# Exploring a minibinder against a Mycobacteroides abscessus DUF4352 protein

The starting design is a helical minibinder of 85 residues that lays its first and fourth helices against a DUF4352 domain-containing protein from Mycobacteroides abscessus.

Starting design: SNEKLEKIKEEYIQAIMLLILRLASRFSPEEVEAFLAKILSEKEFKEFVEKIEKVPESVEEIEKIMKKYIKKFQKKVEEFIKKNR

Target, possibly one domain of the full protein: MRDGKFAFVVTQVERPGKTVGAANNQFMQEDAQGEWIVIHMTVTNIGKVSQSFWPSAQVLKVGDKSYESSSLAAMYLDSSHTDINPGNSIQVRVPFDVPEGAQPNKIILHDSSLSGGAAVTL

The two are predicted to dock like this:
Amino acid sequence: MRDGKFAFVVTQVERPGKTVGAANNQFMQEDAQGEWIVIHMTVTNIGKVSQSFWPSAQVLKVGDKSYESSSLAAMYLDSSHTDINPGNSIQVRVPFDVPEGAQPNKIILHDSSLSGGAAVTL
Amino acid sequence: SNEKLEKIKEEYIQAIMLLILRLASRFSPEEVEAFLAKILSEKEFKEFVEKIEKVPESVEEIEKIMKKYIKKFQKKVEEFIKKNR
Repeated sequence: MRDGKFAFVVTQVERPGKTVGAANNQFMQEDAQGEWIVIHMTVTNIGKVSQSFWPSAQVLKVGDKSYESSSLAAMYLDSSHTDINPGNSIQVRVPFDVPEGAQPNKIILHDSSLSGGAAVTL
Repeated sequence: SNEKLEKIKEEYIQAIMLLILRLASRFSPEEVEAFLAKILSEKEFKEFVEKIEKVPESVEEIEKIMKKYIKKFQKKVEEFIKKNR
């Protein structure tokens, strides 16, 4: 799936439950208000210049409802902002705080521009 | 005990250091330094330090104070990321 300068491949939809982060350090944990959904994906820069990928720009859809990714939880997953050189790929985990039992149906994926995004059905 | 207290302090420092390292890997040193300087000058940080220094060596009380402040720090990190995205 593509959005301008990125190609996206969703590789896993993970449901780790209420908490993400380091199990051995109480200060490195983030609790969801509902529960976490963590989307694993490969992001490839298919453009000609370095391009920024921001987990916080990605939007999860649960029916007609939209959820932005958690920047803080992303940092605990080592999936914060990353610049990607042309032709390179990264693997990222993008966390979303959603109501318990939510069934996400797609994710709207963006590059660093104000693009309309690329929808990927889950 | 004193061992529990040292462990909690180490865990807190590690958590702060992790967030700073994540910021430093994604933002310029100048941006990160400015962010940290602002945090260190704030009343909330100074109050946190005073509370830690005044509380008896109670593991439970120190843990409560650190949990409260780290949530504030985490929120400011989140705001910084959103502002500079």

At one end, the two helices gather around Phe27 in a target loop. They then cross the target's helical Leu72, Met75 and Tyr76 toward its loop residues Trp54 and Asp78 to His81. All structures here, and all gains, losses and neutral effects, are computational estimates rather than measurements. Each candidate makes replacements in the parent sequence, the best design up to that point.

## 1. P29K

Does P29K, at a helix 2 proline with no lasting target contact, make this a weaker binder?

No, predicted binding is about the same, and the parent sequence stays. Lys29 does not engage the target either, which probably explains the indifference.

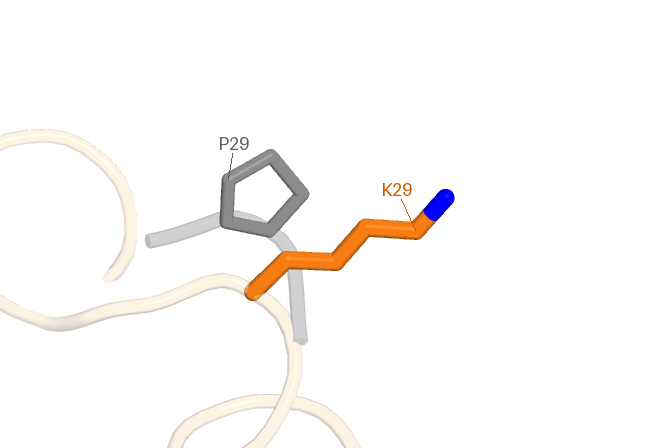
P29K, with the old side chain gray and the new one orange; target residues, blue in close-ups, are too distant to appear. Dashes in these pictures mark polar contacts in a single prediction; the description keeps to bonds found in a majority of the models.

## 2. Y12P/R85Q

Y12P/R85Q replaces Tyr12 in helix 1, which rests on target Phe27, and the terminal Arg85, which touches target Trp54 and hydrogen-bonds to Ser56. Is binding better afterward, or not?

It is predicted to be worse, and the pair is dropped. The binder cannot be placed reliably. Proline may disrupt helix 1, though the two effects are not separated.

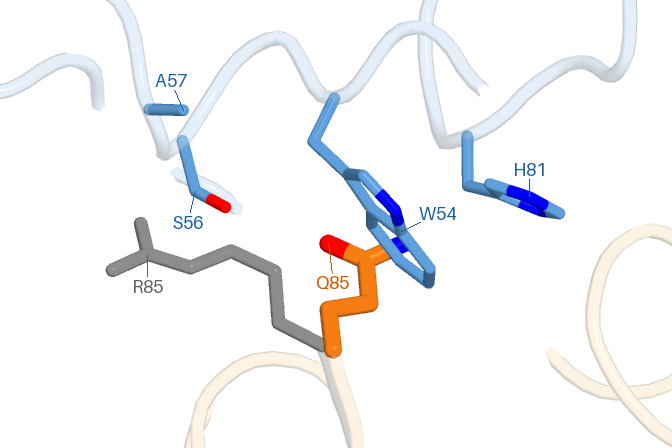
R85Q laid onto the earlier pose, near target Trp54, Ser56 and His81.

## 3. L19Y/E78Q/N84D

Is there any binding benefit from L19Y/E78Q/N84D, where Leu19 in helix 1 meets target Met75 and Tyr76 while, in helix 4, Glu78 grazes target Ser70 to Leu72 and Asn84 has no steady partner?

None. The set is a large predicted liability and is discarded. No dependable binding arrangement emerges. Tyrosine might crowd the target helix, but it is not tested alone.

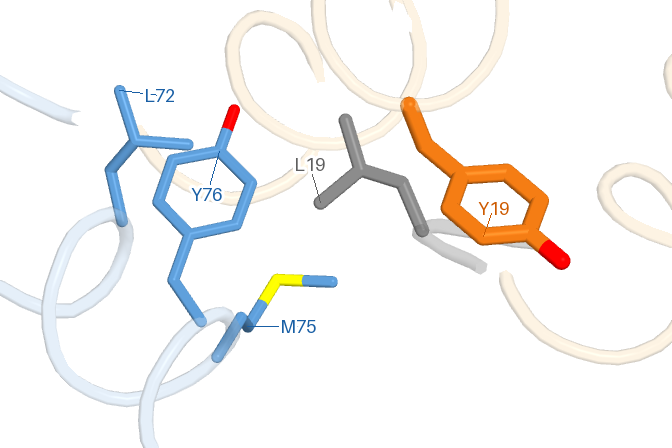
L19Y with target Leu72, Met75 and Tyr76.

## 4. I81L

Gain, loss or no change from I81L, at a helix 4 isoleucine lying against target Ser71 and Met75?

Essentially no change is predicted, so Ile81 stays. Leucine keeps both partners, although binder Val77 loses touch with target Met75. A hydrophobic side chain of equal size seems to serve equally well.

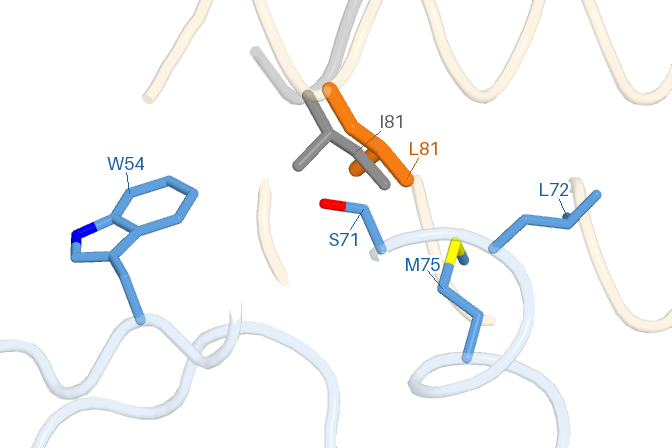
I81L with target Trp54, Ser71, Leu72 and Met75.

## 5. E11Q/R26M/R85N

In helix 1, Glu11 touches target Asn25, Gln26 and Phe27, and Arg26 meets target Ser80 and His81. The terminal Arg85 reaches target Trp54 and Ser56. How would binding shift with E11Q/R26M/R85N?

It is not expected to shift, and the parent sequence stands. Gln11 trades a hydrogen bond to target Gln26 for one to the Asn24 backbone. Met26 meets target Trp54 and His81, while Asn85 keeps only Trp54. Gains and losses may cancel.

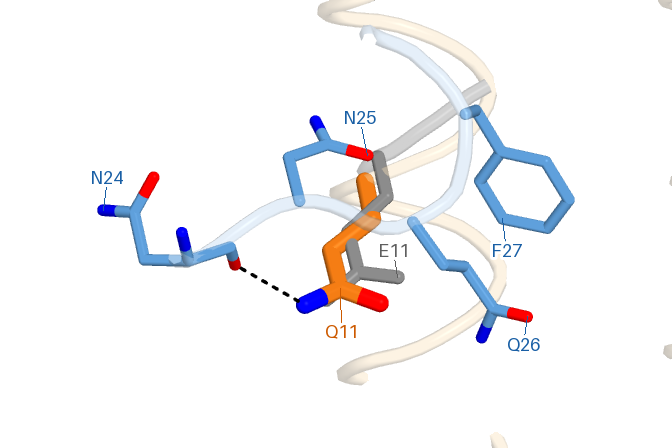
E11Q with target Asn24, Asn25, Gln26 and Phe27.

## 6. K67S

After K67S, which removes a helix 4 lysine that hydrogen-bonds to target Gln26 and leans on Phe27, does the binder bind more or less avidly?

Apparently neither; computed binding looks unchanged, and Lys67 stays. Serine hardly reaches either partner, suggesting that these lysine contacts are dispensable.

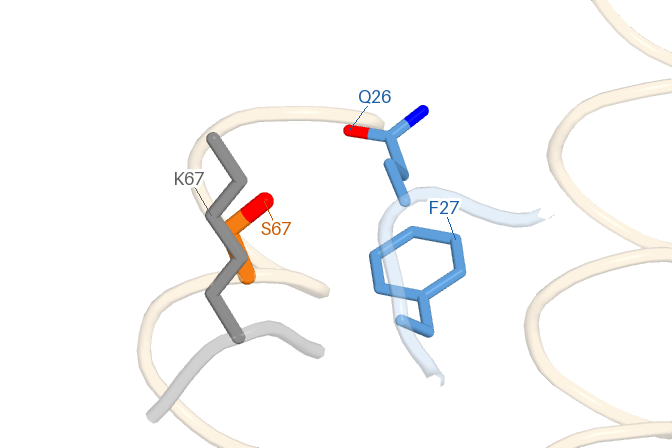
K67S with target Gln26 and Phe27.

## 7. L19A/L23F/K71F

Binder Leu19 and Leu23 share target Met75, with Leu19 also touching Tyr76, and Lys71 in helix 4 forms a salt bridge with target Glu30. Does L19A/L23F/K71F weaken binding?

Yes, predicted binding is much weaker, and the set is rejected. The binder's placement becomes uncertain. Reshaped packing around target Met75, the missing charge pair, or both could be responsible.

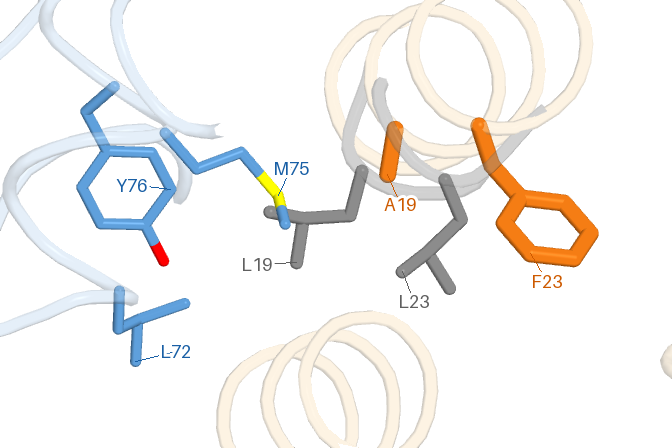
L19A/L23F with target Leu72, Met75 and Tyr76.

## 8. A15G

Is binding better or not after A15G, which takes the methyl group from a helix 1 alanine facing target Phe27 and Met28?

Better, the prediction says, and A15G enters the parent sequence. Glycine only skims the loop, but binder Gln14 gains a hydrogen bond to target Asn25, and binder Arg26 gains one to the target's Asp78 backbone. Glycine usually costs helix stability, so the benefit may come from letting the helix settle differently against the target.

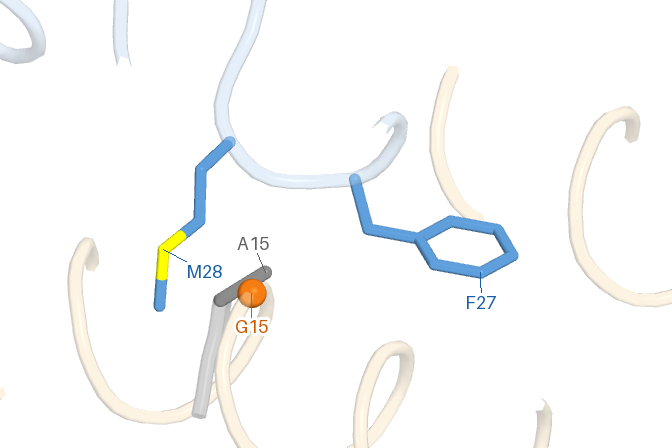
A15G with target Phe27 and Met28.

## 9. R26E/E78D

Binder Arg26 now forms a salt bridge with target Asp78 and contacts Ser80 to Thr82, while binder Glu78 brushes target Ser70 to Leu72. Any binding benefit from R26E/E78D?

None; the pair is a predicted liability and is left behind. The new aspartate touches target Leu72, but Glu26 finds no stable partner. A negative charge near target Asp78 is a plausible cause.

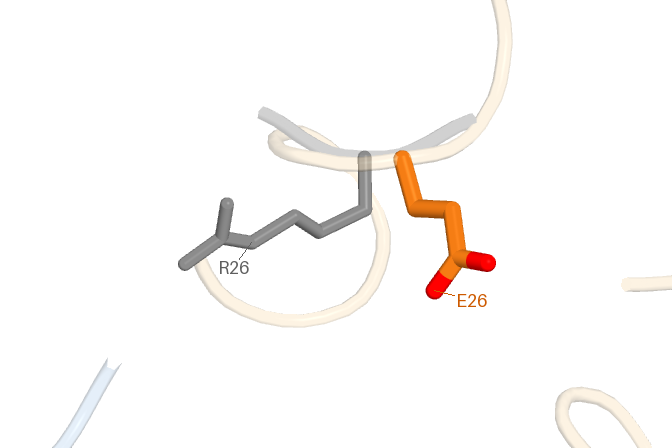
R26E, with the old binder laid onto the new pose and no target residue near enough to draw.

## 10. E11Q/I70R

Gain, loss or no change from E11Q/I70R, where binder Glu11 contacts target Asn25 and Phe27, and Ile70 in helix 4 rests on that same phenylalanine?

A predicted gain, and both are carried forward. Gln11 adds a hydrogen bond to the target's Asn24 backbone. Arg70 still lies against target Phe27 and hydrogen-bonds to Tyr76 and the backbones of Phe27 and Gln29. Arginine may suit this site because its long stem preserves packing while its tip donates hydrogen bonds, although neither replacement is tested alone.

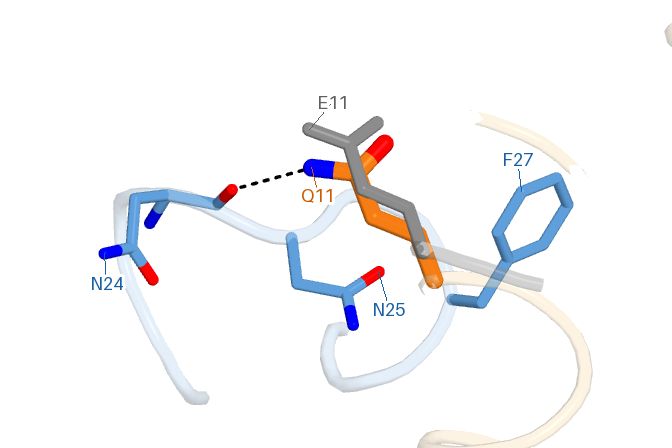
E11Q with target Asn24, Asn25 and Phe27.

## 11. R22N/E63Q

Arg22 in helix 1 touches target Met75 and Ser79, bonding to the Met75 backbone, and Glu63 in helix 4 hydrogen-bonds to target Gln26. How would binding shift with R22N/E63Q?

It is expected to weaken sharply, so neither is kept. The modelled complex is too uncertain to interpret. Asparagine may be too short to reach arginine's partners, but E63Q could also contribute.

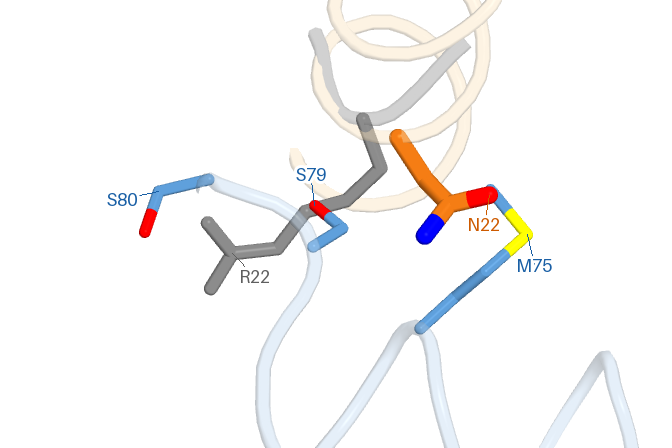
R22N laid onto the earlier pose, near target Met75, Ser79 and Ser80.

## 12. L18Y/L19M/R26L

Along helix 1, Leu18 meets target Met28 and Tyr76, Leu19 covers target Leu72, Met75 and Tyr76, and Arg26 now rests on target Trp54. After L18Y/L19M/R26L, does the binder hold on more or less avidly?

Far less avidly, by prediction, and the set is dropped. Tyr18 and Met19 keep the old partners, while Leu26 leaves target Trp54 for Ser80 and His81. Tyr18 also takes over from binder Arg22 in bonding to the target's Met75 backbone. These contacts do not readily explain so large a loss.

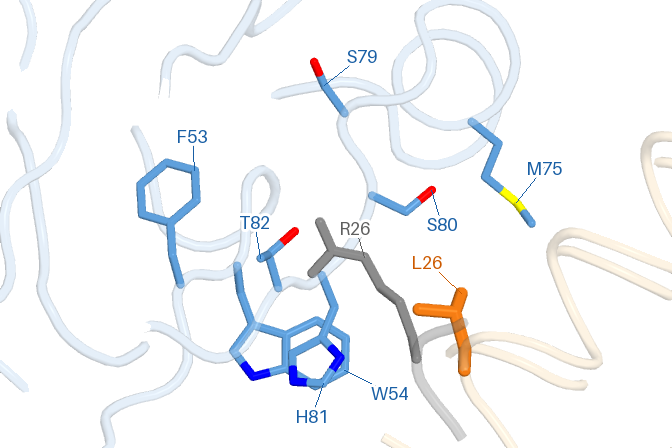
R26L with target residues including Trp54, Met75, Ser80 and His81.

## 13. R22Q/S25E/R26M

Does R22Q/S25E/R26M make this a weaker binder, given that in helix 1 Arg22 contacts target Met75 and Ser79, Ser25 bonds through its backbone to target Thr82, and Arg26 touches target Trp54?

No, a stronger one is predicted, and all three join the parent sequence. Gln22 stays against target Met75 and hydrogen-bonds to Asp78 and Ser80. Met26 spans target Trp54, Ser80 and His81, while Glu25 only grazes the loop. Polar bonds beside flexible hydrophobic packing may suit this patch, but the credit belongs to the set.

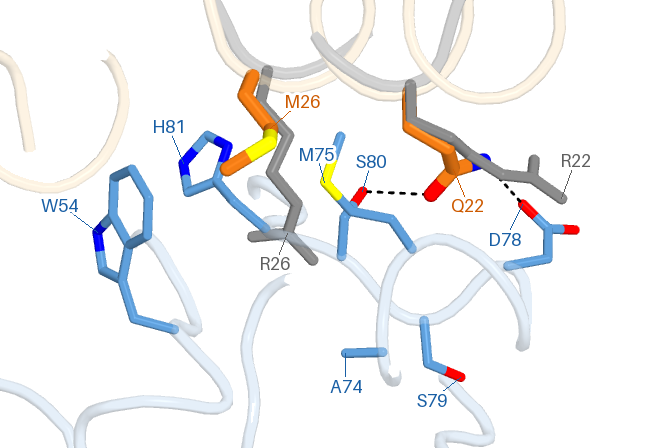
R22Q/R26M with target residues including Trp54, Met75, Asp78, Ser80 and His81.

## 14. M26S

Is binding better or not after M26S, which shortens the binder side chain spanning target Trp54, Ser80 and His81?

It is predicted to be far worse, so Met26 stays. No trustworthy placement is found. Serine probably lacks the reach and nonpolar surface to cover the two rings.

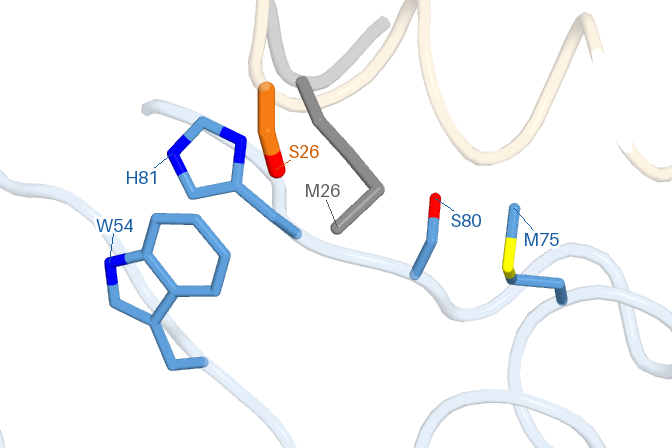
M26S laid onto the earlier pose, near target Trp54, Met75, Ser80 and His81.

## 15. G15F/Q22W/M26S

Binder Gly15 skims the target's Phe27 loop, Gln22 contacts target Met75, Asp78 and Ser80, and Met26 covers target Trp54, Ser80 and His81. Any benefit from G15F/Q22W/M26S?

None. Computed binding falls, and the parent sequence stands. Phe15 meets target Phe27 and Met28, Trp22 meets target Leu72 and Met75 without glutamine's hydrogen bonds, and Ser26 disengages. Binder Leu19 and Leu23 both lose target Met75, suggesting that the bulky rings displace existing packing.

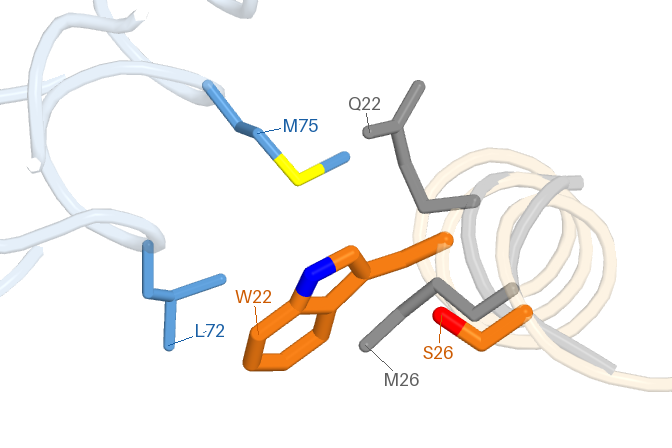
Q22W/M26S with target Leu72 and Met75, the old binder laid onto the new pose.

## 16. L18V/Q22Y/Q74N

Binder Leu18 touches target Met28 and Tyr76, Gln22 bonds to target Asp78 and Ser80, and Gln74 in helix 4 bonds to target Glu30 and Tyr76. Gain, loss or no change from L18V/Q22Y/Q74N?

A large predicted loss, and nothing is kept. The shorter Val18 and Asn74 both lose target Tyr76, while Tyr22 touches only target Met75. Thinner coverage of Tyr76 and the missing hydrogen bonds may each matter.

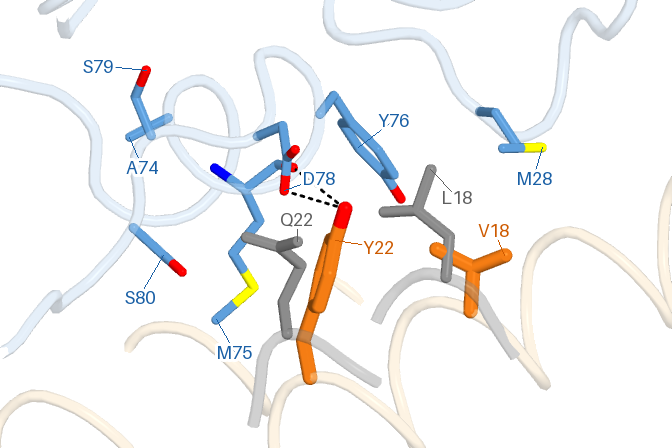
L18V/Q22Y with target residues including Met28, Met75, Tyr76, Asp78 and Ser80.

## 17. Y12T

How would binding shift if the binder took on Y12T, giving up the aromatic ring that rests on target Phe27?

It is expected to weaken greatly, so Tyr12 stays. The binder has no convincing position on the target. Threonine offers less packing surface and is less at home in a helix, and either could explain the loss.

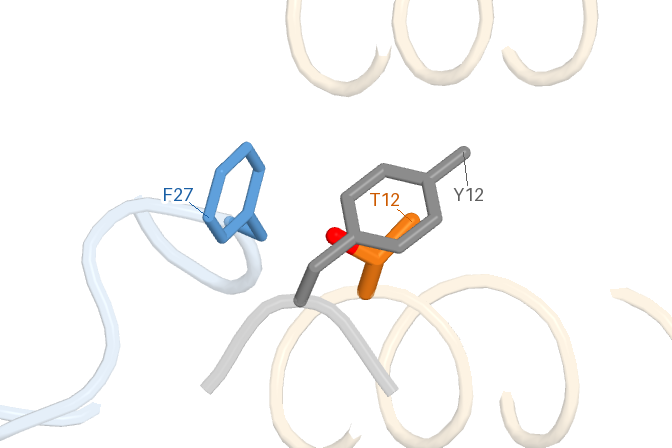
Y12T with target Phe27.

## 18. Y12V/K67E/E78Q

Binder Tyr12 meets target Phe27, Lys67 bonds to target Gln26, and Glu78 lies against target Leu72. After Y12V/K67E/E78Q, is binding more or less avid?

Much less avid, as modelled, and the set is discarded. Val12 and Glu67 touch target Phe27, and Gln78 keeps target Leu72. However, binder Met66 loses that phenylalanine, and Arg70 loses its bonds to the target backbone. Removing tyrosine may loosen the whole cluster, in keeping with Y12T.

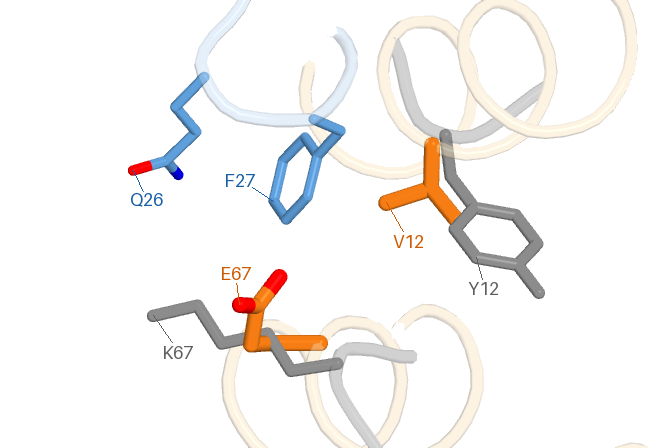
Y12V/K67E with target Gln26 and Phe27.

## What does this target want from a binder?

The best design is candidate 13, which carries E11Q/A15G/R22Q/S25E/R26M/I70R. It is predicted to bind far better than the start, with a confidently modelled interface.

Final sequence: SNEKLEKIKEQYIQGIMLLILQLAEMFSPEEVEAFLAKILSEKEFKEFVEKIEKVPESVEEIEKIMKKYRKKFQKKVEEFIKKNR

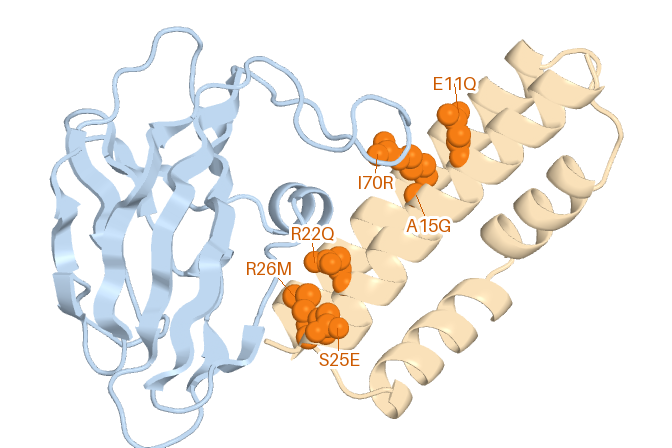
The final complex, with the target pale blue, the binder pale orange and side chains that differ from the start as orange spheres.

Around target Phe27, the predictions favor a binder with aromatic Tyr12, tiny Gly15, and the pair Gln11 and Arg70, which donate hydrogen bonds to the loop's backbone. Over target Met75 and Tyr76, they favor keeping binder leucines 18, 19 and 23 and the polar Gln74, though this evidence comes only from combined replacements. Toward target Trp54 and Asp78 to His81, they favor hydrogen-bonding Gln22 with long, nonpolar Met26, both introduced alongside Glu25.

Binder positions 29, 67 and 81 tolerate the single replacements tried. The predictions argue most directly against shrinking Tyr12 or Met26. Combined replacements also caution against an acidic residue at binder position 26, a bulky one at 15, and short or aromatic side chains at 22.